# Nanobody variants against CysO-cysteine peptidase

The target is CysO-cysteine peptidase from Chloroflexota.

Target sequence: MGHLDPETEPLDLTVEGARRILAHVQAEWPLEACGLLGGIGRRVLAVYPTRNELASPVRYRVHPEDLIRVIQELERQGWELVGIYHSHPHGPPAPSATDVAEAYYPEAVYVIAAPVHGEWRLRAFRIASGAVREVPIRLVE

Starting nanobody, numbered sequentially along the chain: QVQLQESGGGLVQAGGSLRLSCAVSGIDIRLYRYYWYRQAPGKQRELVAIIFVNGKLVYADSAKGRFTISRDNTKNTVYLQMDNLKPEDTAVYYCNAKRYKLNYWGQGTQVTVSS

Structure prediction before any mutation:
């Protein structure tokens, strides 16, 4: 307990959840895909694909209608916004300066899907007060 | 003690305007996201508008173009300016502040729009 840093505690993501994220980001290629991750604490219980309002290969913005809908759904379920994902179709597999500046939810884990050596990979980060810390993803069944 | 106190509701004719206020005390207003929700009788509570820490604004379709959320840090107050009001805007309006696991609600203020 005392040796775990809350900022770097793993994000628990099911194999099915990861598959849904990757399917969505591949379907939107070459545009950036984005979506929301609902659940409790660091445990993802649902993946909510959303529209990218910008329809851009280099920027994302969760469509306001989708953001409102998902936030209301989370409230009804008693869940939290655990994370936010988006893709970098052409890399890099890390947050851009824009991603850092626009991280409106400091308590959320930001998940980036990007190709690394020809294969899509997910990486997770906490972004708060301009600082970026990588968070391990723990795939669970 | 954290308090969110809504005011500014009341009876207004359709087409009119109201400005709701949410007085914030017991927390640093600058560190929280603020939400306005509303709940009409017999309906589920719905999210109307969000203001993020950095000032980004998000509106539900029902509010877009008619309502404006804002924050005045010097007065420790969050506002919802409501213009061109319609009878379907009749509801109790609630202010909500969120940061990490902290989640504070006001008691609500009634808005009634007559035709």
């Amino acid at each position: 307990m005392g040796h775990l840093d809350p900022e770097t505690e793993p994000l628990d993501l099911t194999v099915e959840g990861a598959r849904r994220i990757l399917a969505h980001v591949q379907a939107e290629w070459p545009l950036e895909a984005c979506g929301l991750l609902g659940g409790i604490g660091r445990r993802v219980l649902a993946v909510y694909p959303t529209r990218n309002e910008l329809a851009s290969p280099v920027r994302y913005r969760v469509h306001p209608e989708d953001l409102i809908r998902v936030i209301q759904e989370l409230e009804r379920q008693g869940w939290e916004l655990v994370g936010i994902y988006h893709s970098h179709p052409h890399g890099p597999p890390a947050p851009s300066a824009t991603d850092v500046a626009e991280a409106y939810y400091p308590e959320a884990v930001y998940v980036i899907a990007a190709p690394v050596h020809g294969e899509w990979r997910l990486r997770a980060f906490r972004i708060a007060s301009g600082a970026v810390r990588e968070v391990p993803i723990r795939l669970v069944e | 003690q954290v308090q969110l106190q809504e005011s500014g509701g009341g009876l207004v004719q359709a087409g009119g305007s109201l400005r709701l206020s949410c007085a914030v005390s017991g927390i640093d207003i600058r560190l929280y996201r603020y939400y306005w929700y509303r709940q009409a009788p017999g309906k589920q509570r719905e999210l109307v508008a969000i203001i993020f820490v950095n000032g980004k604004l998000v509106y539900a379709d029902s509010a877009k173009g008619r309502f404006t959320i804002s924050r005045d840090n010097t007065k420790n107050t969050v506002y919802l300016q409501m213009d061109n009001l319609k009878p379907e805007d009749t509801a109790v309006y609630y202010c909500n502040a969120k940061r990490y696991k902290l989640n504070y609600w006001g008691q609500g203020t009634q808005v009634t729009v007559s035709s």

All structures and effects on binding here are a prediction model's plausible estimates, and none has been measured.

## 1. N54L

Binder N54, in CDR2, rests against target Y104. The predicted affinity of the N54L variant comes out far behind that of the starting design, which remains the running best.

The variant has no reliable placement on the target. Leucine is similar in size to asparagine, so the loop may depend on asparagine's polarity or backbone preferences.

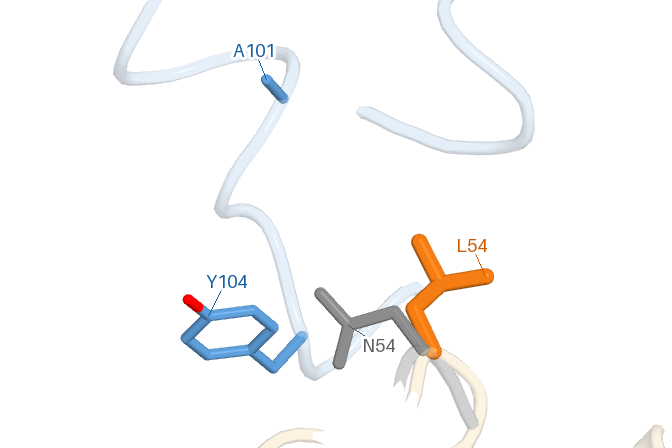
N54L laid onto the earlier design's pose near target A101 and Y104, with the old side chain gray, the new one orange and target residues blue. These views use one predicted model apiece and draw its polar contacts as dashes; the text goes by what most predictions agree on, which may be fewer bonds.

## 2. Y100D

Binder Y100, in CDR3, lies against target E107. With Y100D, predicted binding holds about steady, and the running best is unchanged.

Aspartate still touches E107, bringing two negative charges close, while binder Y37 loses contact with target E75. These contacts do not explain why the mutation is tolerated.

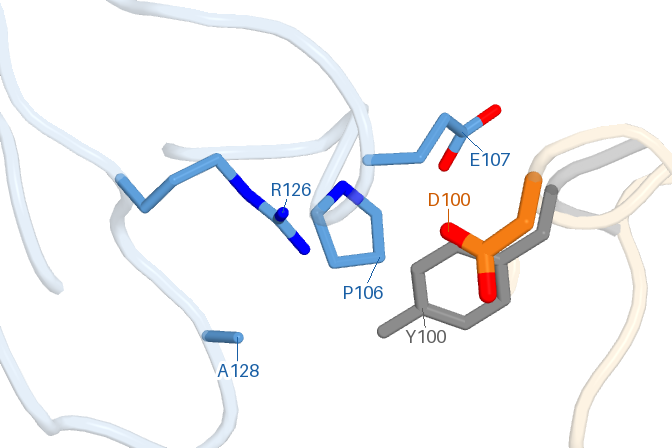
Y100D with target P106, E107, R126 and A128.

## 3. I50V

Binder I50, in CDR2, meets I68 on a target helix. I50V leaves the binder's modelled hold far looser, so isoleucine stays.

No dependable pose emerges. Valine is just one carbon smaller, which suggests that this hydrophobic contact needs isoleucine's full reach.

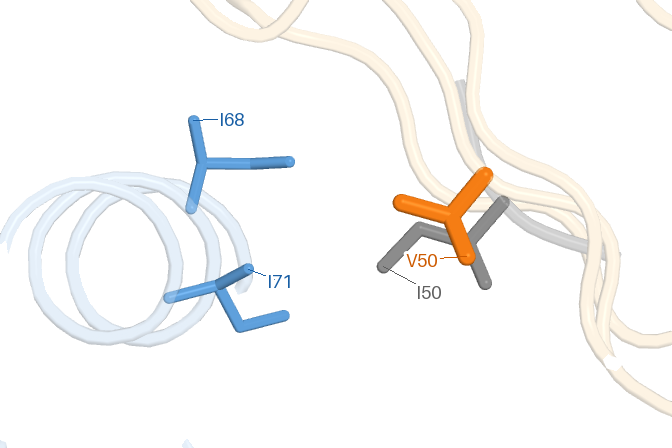
I50V with target I68 and I71.

## 4. V58M

Binder V58, in CDR2, sits against L67 and I68 of the same target helix. In the prediction, V58M seems strongly unfavorable to binding, and it is dropped.

The binder's position becomes uncertain. A longer, flexible methionine may not fit where compact valine meets the helix.

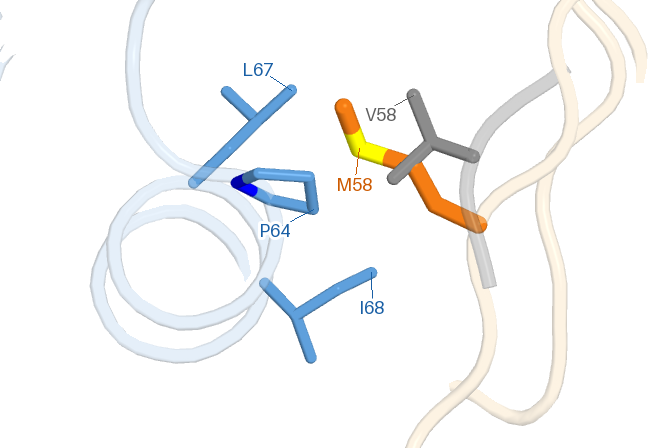
V58M with target P64, L67 and I68.

## 5. Y100I

This mutation replaces the ring of binder Y100, beside target E107, with a branched aliphatic group. Under Y100I, the interface is expected to become much weaker, and tyrosine stays.

The complex cannot be modelled with confidence. A wholly nonpolar side chain may be a poor neighbor for the glutamate.

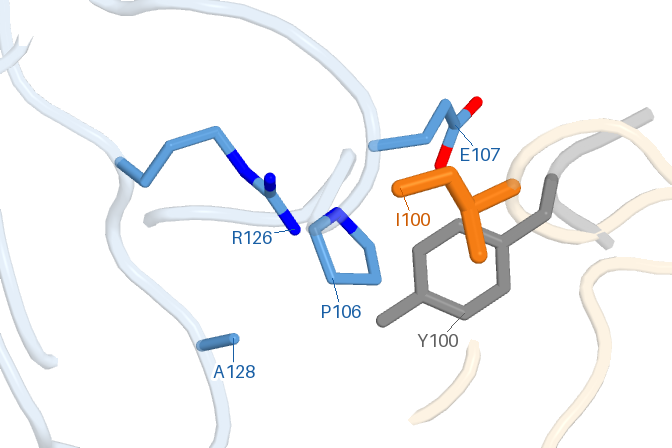
Y100I with target P106, E107, R126 and A128.

## 6. F52Y

Binder F52, in CDR2, contacts target loop residues Y104 and Y105. F52Y makes predicted binding stronger, and this variant becomes the running best.

The ring keeps both contacts and gains a hydrogen bond to Y105. That bond plausibly supplies the benefit in this sequence background.

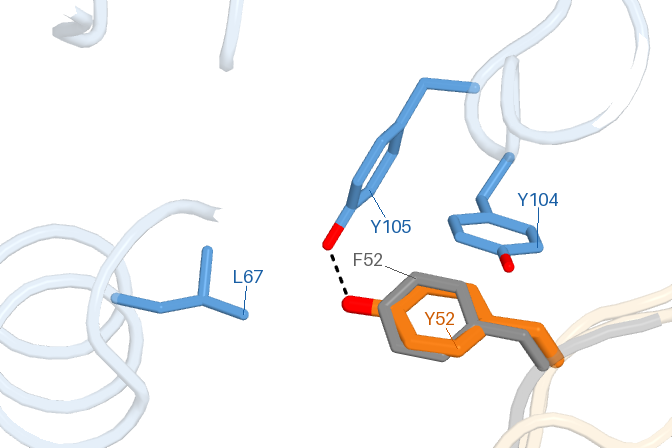
F52Y with target L67, Y104 and Y105.

## 7. R33Y

Binder R33, in CDR1, leans on target Y105 and forms a salt bridge with target E107. Set against the running best, the computed affinity of R33Y falls far behind, so arginine is kept.

There is no trustworthy pose to inspect. Neutral tyrosine cannot replace the charge pairing with E107, a likely cause of the loss.

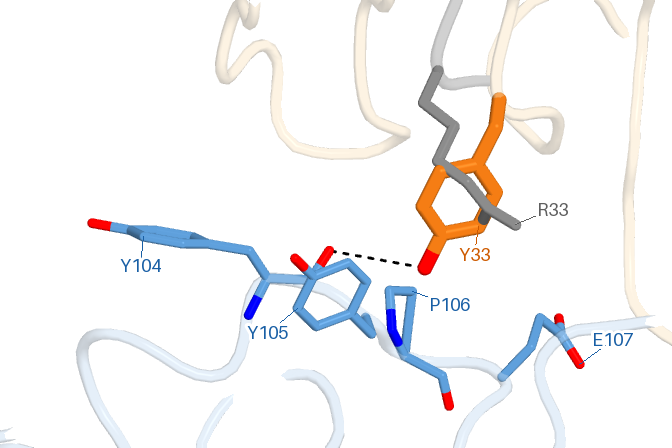
R33Y with target Y104, Y105, P106 and E107.

## 8. Y100W

In the running best, binder Y100 touches both P106 and E107 of the target. With Y100W, predicted binding deteriorates sharply, and the variant is set aside.

Its docking is unresolved. Aromatic character alone appears insufficient, and the larger indole may be hard to accommodate.

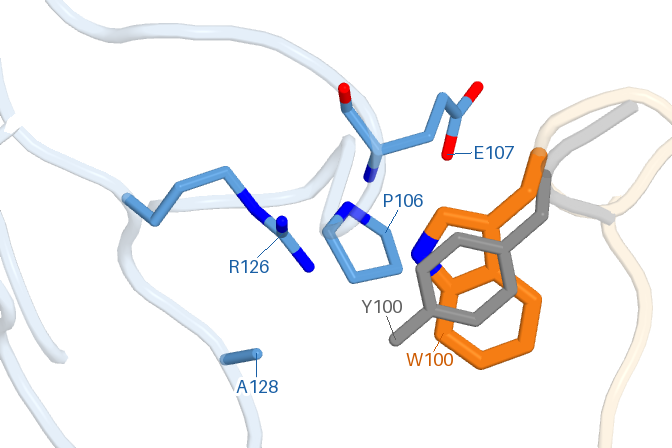
Y100W laid onto the earlier design's pose, with target P106, E107, R126 and A128.

## 9. Y100I

Isoleucine again replaces binder Y100 against target P106 and E107, now with binder Y52 present. The mutation leaves the predicted grip far looser than in the running best and is not kept.

Isoleucine retains both contacts, and binder Q44 gains one with target R76. The contacts do not account for the loss, though a need for polarity at position 100 would fit.

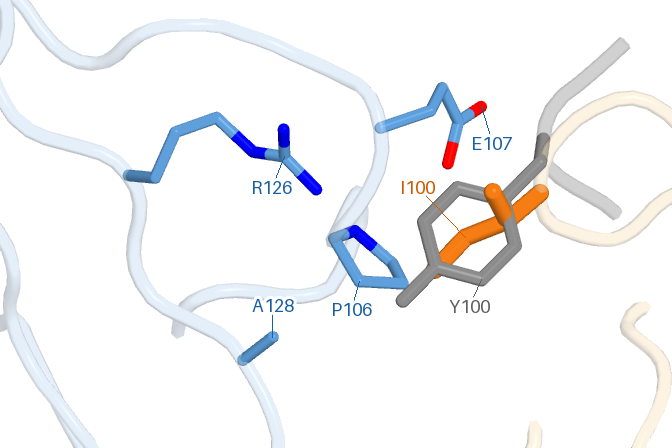
Y100I with target P106, E107, R126 and A128.

## 10. Y100G

This mutation removes the binder side chain that meets target P106 and E107. Placed in the running best, Y100G appears unfavorable to modelled binding, so Y100 remains.

Glycine only grazes E107 and no longer reaches P106. Lost packing and a more flexible CDR3 could both contribute.

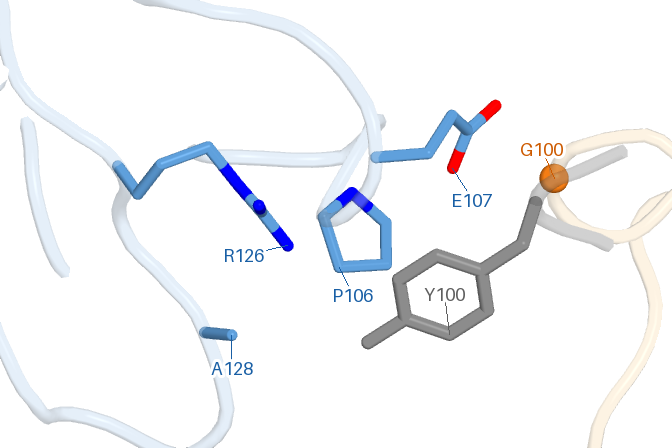
Y100G with target P106, E107, R126 and A128.

## 11. V58W

Tryptophan replaces binder V58, which faces target L67 and I68. Under V58W, the interface is predicted to weaken greatly, and valine stays.

No convincing bound arrangement results. As with methionine, the likely problem is too much bulk against the helix.

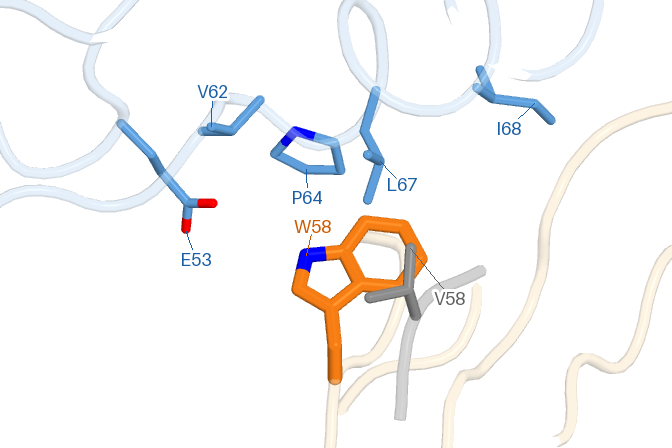
V58W with target E53, V62, P64, L67 and I68.

## 12. K56Y

Binder K56, in CDR2, contacts target Y104. K56Y makes computed binding stronger, giving a new running best that carries both Y52 and Y56.

Tyrosine keeps the Y104 contact and also lies against target R61, although binder R45 loses its salt bridge with target E75. In the starting design, lysine sits near the similarly charged R61. A neutral ring probably suits this spot because it offers the arginine a flat surface without repulsion.

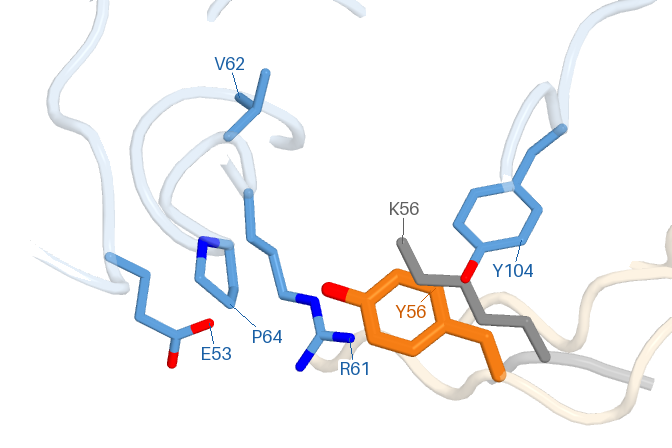
K56Y with target E53, R61, V62, P64 and Y104.

## 13. Y52N

Binder Y52 touches target Y104 and Y105 and hydrogen-bonds to the latter. The predicted affinity of Y52N comes out roughly even with the running best, which is retained.

Asparagine contacts only Y104. Elsewhere, binder R33 gains a hydrogen bond to the target Y104 backbone, and binder Q44 and R45 engage target R76. Binder Y37 loses its hydrogen bond to target E75, while binder L47 and Y56 part from target Q72 and R61, respectively. These gains and losses may cancel.

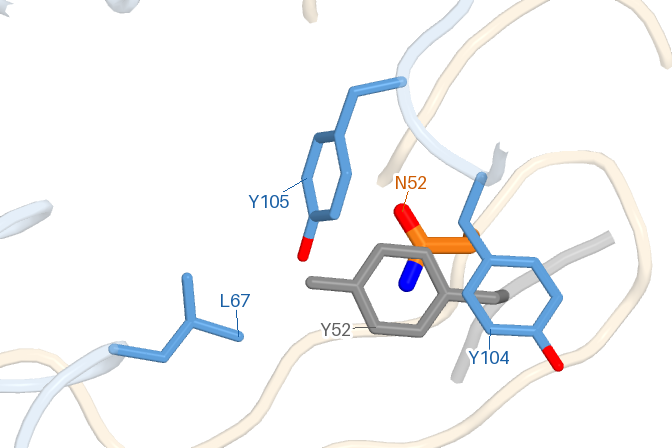
Y52N with target L67, Y104 and Y105.

## 14. Y52D

Aspartate now replaces binder Y52 beside target Y104 and Y105. With Y52D, modelled binding deteriorates severely versus the running best, and the mutation is discarded.

Aspartate touches only Y104. Target E75 regains its salt bridge with binder R45 but loses one with binder K98, along with its hydrogen bond to binder Y37. Since similarly sized asparagine is tolerated, the negative charge is the likely liability.

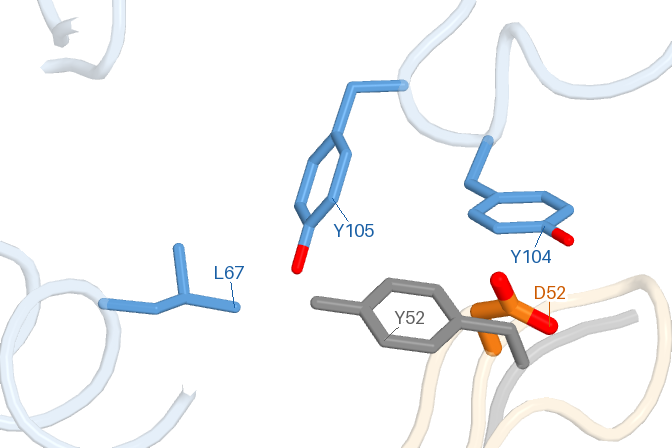
Y52D with target L67, Y104 and Y105.

## 15. N54W

This mutation puts an indole at binder N54, next to target Y104. N54W leaves the expected hold on the target much looser, so asparagine stays.

The variant cannot be placed reliably. Both leucine and tryptophan fare badly here, consistent with a loop that prefers a small polar residue.

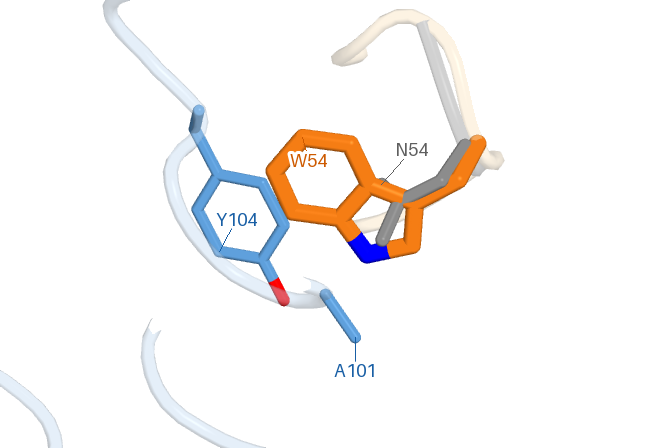
N54W laid onto the earlier design's pose, with target A101 and Y104.

## 16. Y52F

Binder Y52 contacts target Y104 and Y105, with a hydrogen bond to Y105, and Y52F removes its hydroxyl. In the prediction, this reversion seems favorable to binding, and it becomes the running best.

Phenylalanine gives up the hydrogen bond, keeps both aromatic neighbors and reaches target L67. Binder R33 now hydrogen-bonds to target Y105, and binder V53 meets target P106. Binder Y100 leaves P106 and gains a backbone hydrogen bond with target E107. The preference at position 52 has reversed since K56Y, perhaps because Y56 shifts how CDR2 settles on the target.

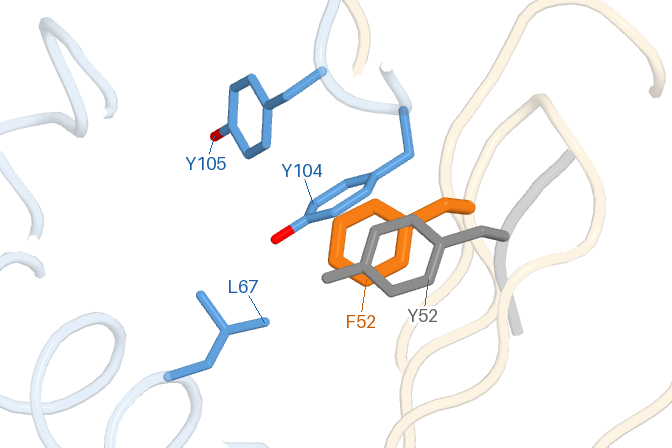
Y52F with target L67, Y104 and Y105.

## The resulting design

The best design overall is variant 16. It differs from the start only by K56Y, yet its predicted binding is far stronger.

Final sequence: QVQLQESGGGLVQAGGSLRLSCAVSGIDIRLYRYYWYRQAPGKQRELVAIIFVNGYLVYADSAKGRFTISRDNTKNTVYLQMDNLKPEDTAVYYCNAKRYKLNYWGQGTQVTVSS

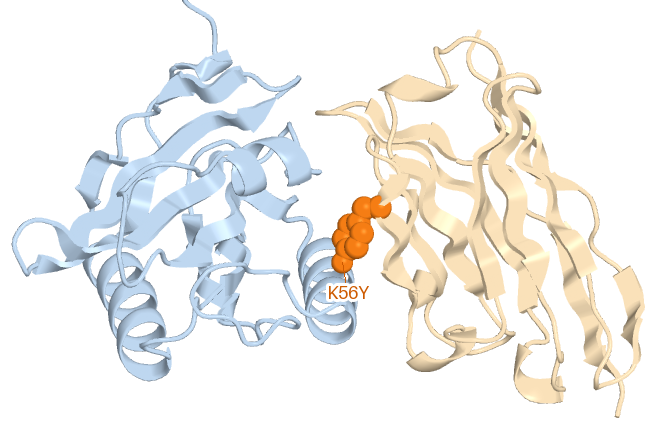
The final complex, with the target pale blue, the binder pale orange and the side chain changed by K56Y shown as orange spheres.

## What the predictions favor

The predictions favor closely fitted hydrophobic side chains against the target helix, where binder L47, I50 and V58 share target I68. Beside them, binder F52, N54 and Y56 gather around target Y104. Position 56 does better with tyrosine than lysine next to target R61. With Y56 present, phenylalanine is the best residue tried at 52, even though tyrosine offers a hydrogen bond.

The target's acidic residues take positive or polar partners. Binder R33 pairs with target E107, and binder K98 and Y37 engage target E75, though neither of those two is mutated here. Binder Y100 hydrogen-bonds to target E107 and R126, and only polar aspartate matches it among the replacements tried.

The predictions argue against shortening binder I50, enlarging V58, making N54 hydrophobic, trading R33 for a neutral ring, placing a negative charge at 52, or putting isoleucine, tryptophan or glycine at 100.